Substitutions in a nanobody designed against UbiE

The target was the ubiquinone/menaquinone biosynthesis C-methylase UbiE from Alphaproteobacteria.

Target sequence: MDKAAIRPGMTVADIGAGEGYYTIRLAARVGERGRVLAEDIFEPIRDALAERVSRERLENVSVRLGLANDPRLPDKSFDRVMMVHMYHEIAQPYEFLWHLRPSLKPDGLVVVVDADRTTRNHGTPPALLTCEFAAVGFQRVSLEPMASAGGYLAAFRAVGPRPEPADIRPCRMAPAGAATGQGHRP

Starting nanobody, numbered sequentially rather than by an antibody scheme: QVQLVESGGALVQPGGSLRLSCAASGFTLSNYRMRWYRQAPGKEREWVAGIQASGGTESYEDSVKGRFTISRDDARNTVYLQMNSLKPEDTAVYYCAATEVNSFNPDDDYQYWGQGTQVTVSS

A model of the two together, with the target as the first chain:
């Protein structure tokens, strides 16, 4: 949480909150002046989290149901949008990020914590992550290693106008020219 | 009709004490977080203190910590701000605000807002 620069008084979204491990930590970090909007796309998980939030008296936390392609965050509301260990599960990252982008305050950041592994292996390579965010008009402002097992934290700022959906170009991850170095590749 | 009404603002000398009240009508405070804000002339409104609905956990802005005490009396539907060791810098209009627990309103952090009561600290 320290690397995400979560401060007292901030409004923070916890995307894919699950059982609320990070939701609880965020609520404490932003304090009474701040607030957390937690969401998950699975209604039973969302309901269980809402019950936990009530039981633990986290009065500055609200819990919502999101969609797989749209986090359904309110416009211009968030200092930080957190995606912790869930970005690799997003099937349509360009559409998801396009819907997410208007929710940020002018100095707001999107923060991703994930493993540096292929998406098949429950992670997101940082180069792929950075490229996918850039395609939706985000600029990476930091990339920091996490202490364990190849994890990282990346932070992104929205820059310029939001691209039209038709202008978004999916990332191509060309194979490295490692083995031979022969011939030019398109 | 739903209202929050602040009272108790006055002119006091530096070092003096004052107790503000915020009475709610048209709703009950039991599921609401209550906060005090203040706004000095020409400045933005700033948070002063807050109190949770459950358990009554209090929080304070650093410059008032140790001098101000927020409290609630749900039976009387009222929130208080006891202000001790008042300084000229505390001169402001003081507002109370209510937010329902576990709610999120993107356009307004507060569901209900009072009209304010003037506190002037001057020799």
């Amino acid at each position: 949480m320290d690397k995400a620069a979560i401060r007292p008084g901030m409004t923070v979204a916890d995307i894919g909150a699950g059982e609320g491990y990070y939701t609880i930590r965020l609520a404490a970090r932003v304090g009474e002046r701040g607030r957390v909007l937690a969401e998950d796309i699975f209604e039973p998980i969302r309901d269980a989290l809402a019950e936990r939030v009530s039981r633990e008296r986290l009065e500055n936390v609200s819990v919502r149901l999101g969609l797989a392609n749209d986090p359904r965050l309110p416009d211009k509301s968030f200092d930080r949008v957190m995606m912790v260990h869930m970005y690799h599960e997003i099937a349509q990252p360009y559409e998801f990020l396009w819907h997410l982008r208007p929710s940020l305050k002018p100095d707001g950041l999107v923060v991703v914590v994930d493993a540096d592994r292929t998406t098949r292996n429950h992670g997101t390579p940082p180069a792929l992550l950075t490229c996918e965010f850039a395609a939706v008009g985000f600029q990476r402002v930091s990339l920091e290693p996490m202490a364990s097992a190849g994890g990282y934290l990346a932070a992104f700022r929205a820059v310029g106008p939001r691209p039209e959906p038709a202008d978004i170009r999916p990332c191509r991850m060309a194979p490295a020219g490692a083995a031979t170095g022969q011939g030019h590749r398109p | 009709q739903v209202q929050l009404v602040e009272s108790g603002g006055a002119l006091v000398q530096p070092g003096g004490s004052l107790r503000l009240s915020c009475a709610a009508s048209g709703f009950t405070l039991s599921n609401y977080r209550m906060r005090w804000y203040r706004q000095a002339p020409g400045k933005e409104r700033e948070w002063v203190a807050g109190i949770q609905a459950s358990g009554g956990t209090e929080s304070y802005e650093d410059s008032v910590k140790g001098r101000f005490t927020i409290s609630r009396d749900d039976a009387r539907n009222t929130v208080y701000l006891q202000m001790n060791s008042l300084k000229p810098e505390d001169t402001a209009v003081y507002y109370c605000a209510a937010t329902e627990v576990n709610s999120f309103n993107p356009d307004d952090d507060y569901q209900y807002w009072g009209q304010g009561t003037q506190v002037t600290v001057s020799s």

All structures and changes in binding described here were computed, not measured.

1. Ser54His changed a CDR2 serine that lay against target Arg57 and hydrogen-bonded through its backbone to target Glu59. Our model estimated that the substitution boosted binding, and it was carried forward. His54 kept both contacts, while elsewhere binder Ser59 met target Glu32, and binder Asp108 and Asp109 gained contacts with target Arg35. The larger ring may have settled the nanobody a little differently, but the local contacts did not explain the gain.

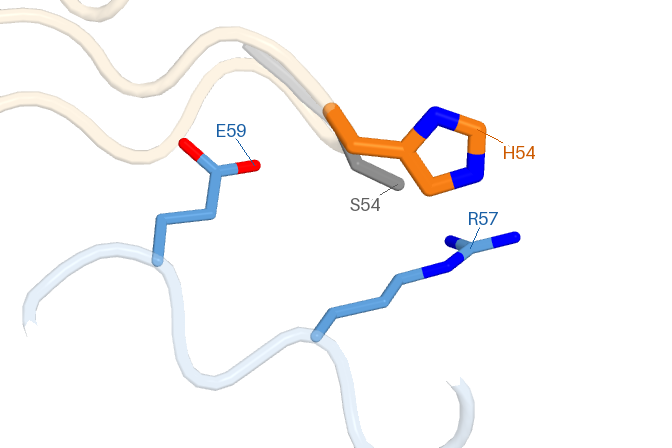
Ser54His beside target Arg57 and Glu59, with the old side chain in gray, the new one in orange and target residues in blue. The close-ups each come from a single predicted structure, whose polar contacts are dashed; some don't hold up in repeat predictions, and the text doesn't count them.

2. Arg33Gly removed a CDR1 side chain that rested on target Glu59 and Asn60 and donated a hydrogen bond to the Glu59 backbone. Predicted affinity was far lower than for the best design so far, so the binder kept Arg33. The variant could not be placed reliably on the target. Glycine offered neither reach nor positive charge, and either loss could have mattered beside this acidic loop.

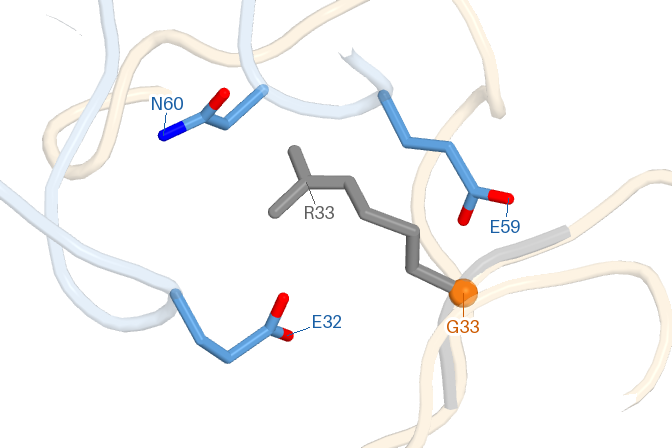
Arg33Gly overlaid on the earlier design's pose, with target Glu32, Glu59 and Asn60.

3. Pro106Arg put a long, charged residue in place of a CDR3 proline that touched target Pro74. The computed effect on binding was strongly negative, and proline stayed. No dependable structure of the complex emerged. Because proline restricts the backbone, it may have held CDR3 in shape while also providing a small nonpolar contact.

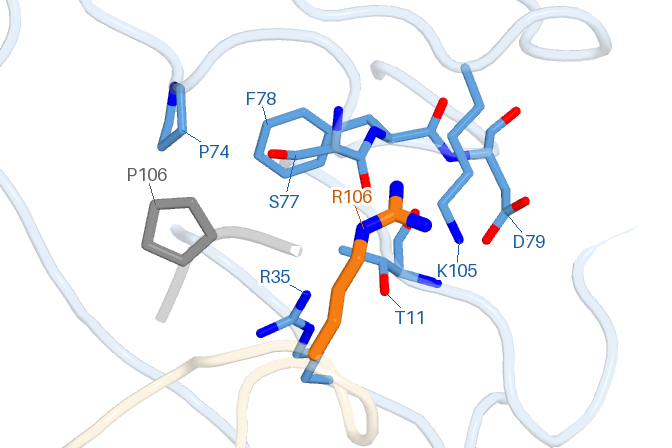
Pro106Arg superimposed on the earlier design's pose, near target Arg35, Pro74, Ser77 and Phe78.

4. His54Val placed a branched, nonpolar side chain where the CDR2 histidine leaned on target Arg57 and made a backbone hydrogen bond to target Glu59. With this substitution introduced, binding was predicted to weaken sharply, and His54 was retained. The variant's position on the target was uncertain, leaving no contacts to explain why valine fared poorly in this design.

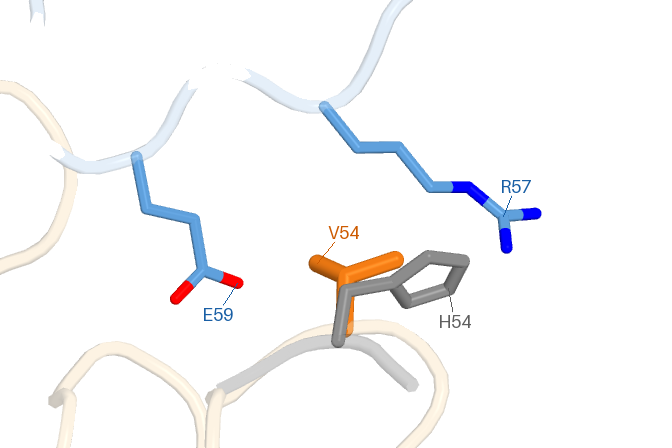
His54Val with target Arg57 and Glu59.

5. Arg33Asp reversed the charge of the CDR1 arginine that contacted target Glu59 and Asn60. Our model estimated that it greatly diminished binding, and it was dropped. No trustworthy binding geometry was found. Aspartate was probably too short to replace the arginine's contacts, and target Glu32 and Glu59 may have repelled it.

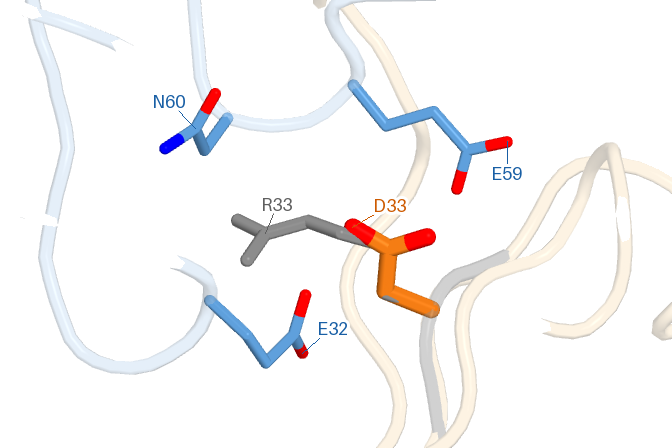
Arg33Asp laid over the earlier design's pose, beside target Glu32, Glu59 and Asn60.

6. Gln52Lys added a positive charge to CDR2, where glutamine had simply rested against target Glu59. The variant had higher predicted affinity than the best design so far, and Lys52 was carried forward with His54. The lysine lay against target Glu32 and Glu59, formed a salt bridge with Glu32 and hydrogen-bonded to the backbone of target Arg57. A flexible, positive side chain appeared to suit these acidic loops well enough to outweigh the loss of a backbone hydrogen bond from binder Asp108 to target Arg35.

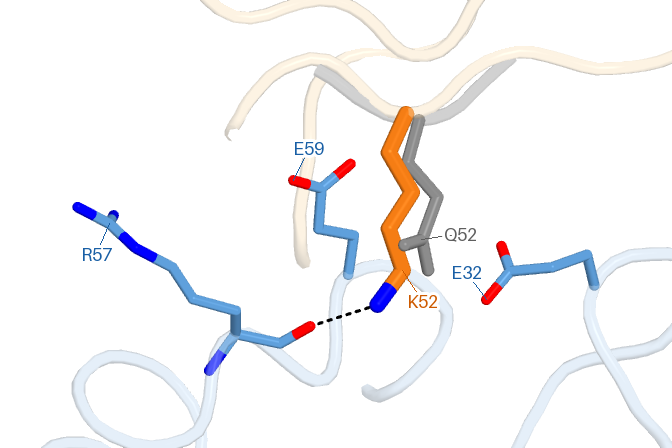
Gln52Lys with target Glu32, Arg57 and Glu59.

7. Asn102Gly removed a CDR3 side chain that hydrogen-bonded to the backbone of target Leu58 and Val61. The asparagine's own backbone also bonded to target Glu59 and Ser62. The modelled effect on binding was severely negative, so Asn102 remained. The complex was too uncertain for new contacts to be read. The amide had probably fastened CDR3 where a target loop ran into a strand, and glycine may also have made CDR3 more flexible.

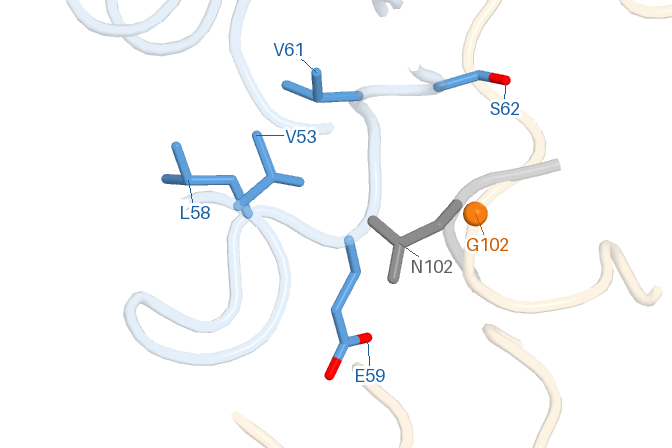
Asn102Gly overlaid on the earlier design's pose, with target Leu58, Glu59, Val61 and Ser62.

8. Arg33Lys exchanged one positive residue for another in CDR1, where arginine at this stage lay against target Glu59 and Asn60. With lysine introduced, binding was expected to weaken greatly, and the variant was set aside. Lys33 hydrogen-bonded to the backbone of target Glu59 but lost the arginine's packing, and binder Asp109 no longer packed against target Arg35. Together with the glycine and aspartate variants, this suggested that charge alone was insufficient and that arginine's broad, flat guanidinium group mattered.

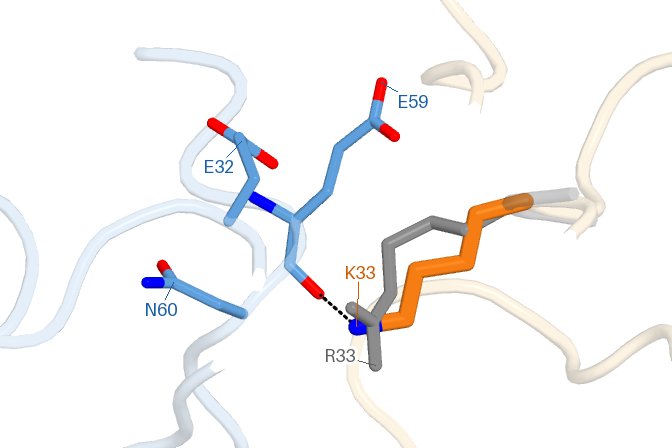
Arg33Lys with target Glu32, Glu59 and Asn60.

9. Lys52Asn shortened and neutralized the CDR2 residue that paired with target Glu32, touched target Glu59 and bonded to the backbone of target Arg57. Our model estimated that it diminished binding, so Lys52 was kept. Asn52 retained only the contact with Glu59, much like the original glutamine. That both neutral amides trailed lysine pointed to a benefit from its charge and reach.

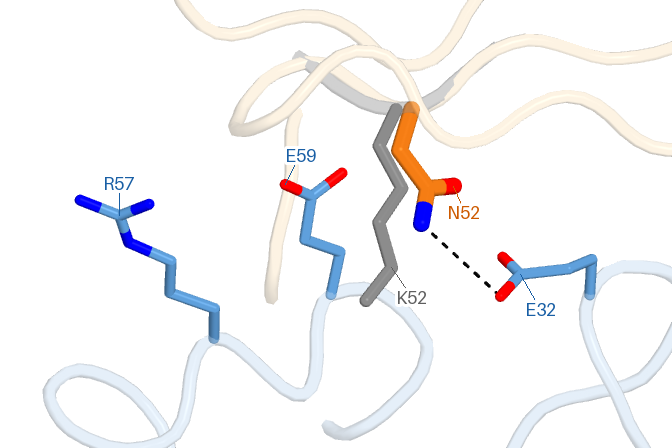
Lys52Asn beside target Glu32, Arg57 and Glu59.

10. Asp107Ile put a hydrophobic residue in place of a CDR3 aspartate that only grazed target Arg35. Predicted affinity was higher than for the best design so far, and Ile107 joined Lys52 and His54. Its side chain lay against target Lys76, and its backbone hydrogen-bonded to target Arg35 and Ser77, while binder Pro106 gave up its own backbone bond to Ser77. Isoleucine may have settled on the nonpolar stretch of the lysine side chain, drawing the backbone into bonding position.

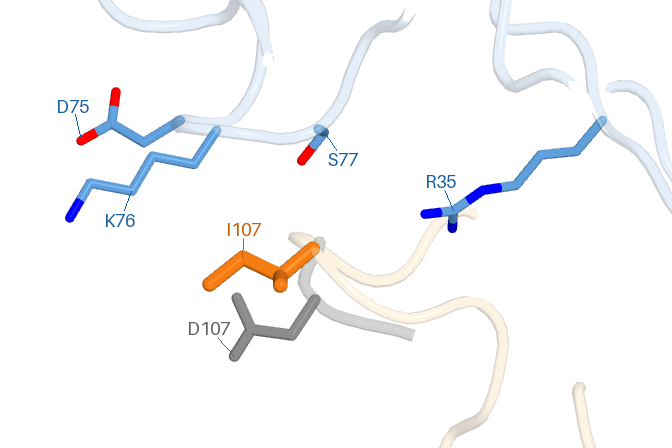
Asp107Ile with target Arg35, Asp75, Lys76 and Ser77.

11. Ile107Asn replaced that isoleucine, in contact with target Arg35, Lys76 and Ser77, with a neutral polar residue. The predicted effect on binding was strongly negative, and Ile107 stayed. Like aspartate, Asn107 merely brushed target Arg35. Hydrogen bonds gained elsewhere did not compensate: binder Arg35 to target Glu32, binder Asn102 to target Ser62, and binder Pro106 to target Ser77. Isoleucine's advantage therefore seemed to come from nonpolar packing rather than from simply removing a negative charge.

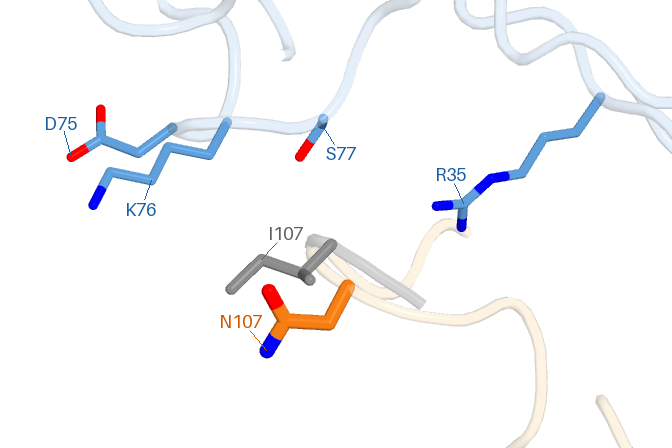
Ile107Asn beside target Arg35, Asp75, Lys76 and Ser77.

12. Ser103Thr added a methyl group to a CDR3 residue in marginal contact with target Ser62. With threonine introduced, binding was predicted to stay about the same, and Ser103 was left in place. Thr103 made the same glancing contact, so the extra methyl apparently found little to engage or obstruct.

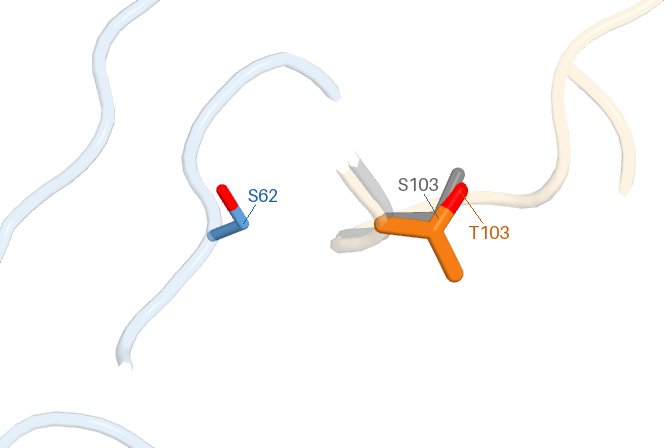
Ser103Thr with target Ser62.

13. His54Val was tried again, now in a binder carrying Gln52Lys/Asp107Ile, where the histidine still contacted target Arg57 and Glu59. Our model estimated that it left binding essentially unchanged, and His54 was kept. Val54 preserved both the packing against Arg57 and the backbone hydrogen bond to Glu59. The contrast with variant 4 suggested that the added contacts of Lys52, Ile107 or both had made the interface less dependent on position 54. A substitution's predicted effect could thus depend on the rest of the design.

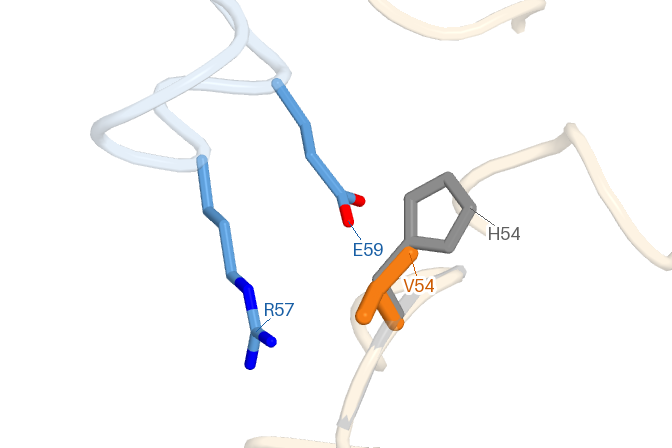
His54Val beside target Arg57 and Glu59.

14. Ala53Asn enlarged a CDR2 residue whose backbone hydrogen-bonded to target Glu59. Computed affinity was much lower than for the best design so far, so alanine remained. The model gave no reliable arrangement of the two proteins. With the backbone so near the target, there may have been too little room for a larger, polar side chain.

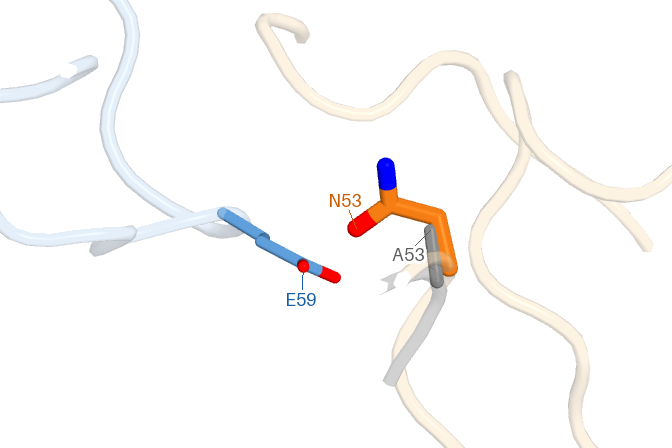
Ala53Asn superimposed on the earlier design's pose, with target Glu59.

15. Phe104Tyr added a hydroxyl to a CDR3 ring nestled among target Thr11, Arg35, Leu37, Pro74, Ser77 and Phe78. The residue's backbone also bonded to target Arg64. The modelled effect on binding was strongly negative, and Phe104 was retained. The variant had no well-defined placement on the target. A snug, largely nonpolar pocket could have lacked both the space for a hydroxyl and a well-placed partner for it.

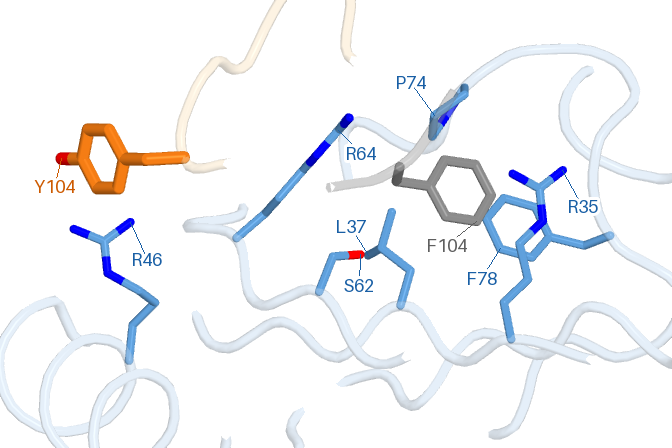
Phe104Tyr laid over the earlier design's pose, among target Arg35, Leu37, Arg64, Pro74 and Phe78.

The best design overall was variant 10, which carried Gln52Lys/Ser54His/Asp107Ile. It was predicted to bind far better than the starting nanobody, and its interface was modelled with confidence.

Final sequence: QVQLVESGGALVQPGGSLRLSCAASGFTLSNYRMRWYRQAPGKEREWVAGIKAHGGTESYEDSVKGRFTISRDDARNTVYLQMNSLKPEDTAVYYCAATEVNSFNPIDDYQYWGQGTQVTVSS

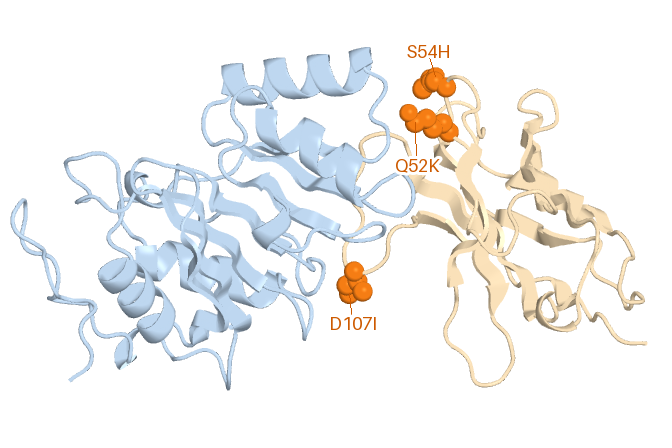
The whole final complex, with the target in pale blue, the binder in pale orange and the side chains of Gln52Lys/Ser54His/Asp107Ile as orange spheres.

The predictions favored a binder that engaged two neighboring parts of UbiE. Against the acidic loops bearing target Glu32 and Glu59, they favored arginine specifically at binder position 33, a long, positive lysine at 52 and a small alanine at 53. Histidine was the safest choice at 54, although valine matched it in the final design. Along the adjoining strands and the loop from target Pro74 to Phe78, they favored a CDR3 with Asn102 to bond to the target backbone, Phe104 to fill the pocket, a rigid Pro106 and a nonpolar Ile107 against target Lys76. Binder position 103 accepted either serine or threonine.

The predictions argued against glycine, aspartate or even lysine at binder position 33, neutral amides at 52, a bulkier asparagine at 53, glycine at 102, tyrosine at 104, arginine at 106 and short polar side chains at 107. Chemical similarity was no guarantee of safety, since Arg33Lys and Phe104Tyr both brought large losses in predicted binding.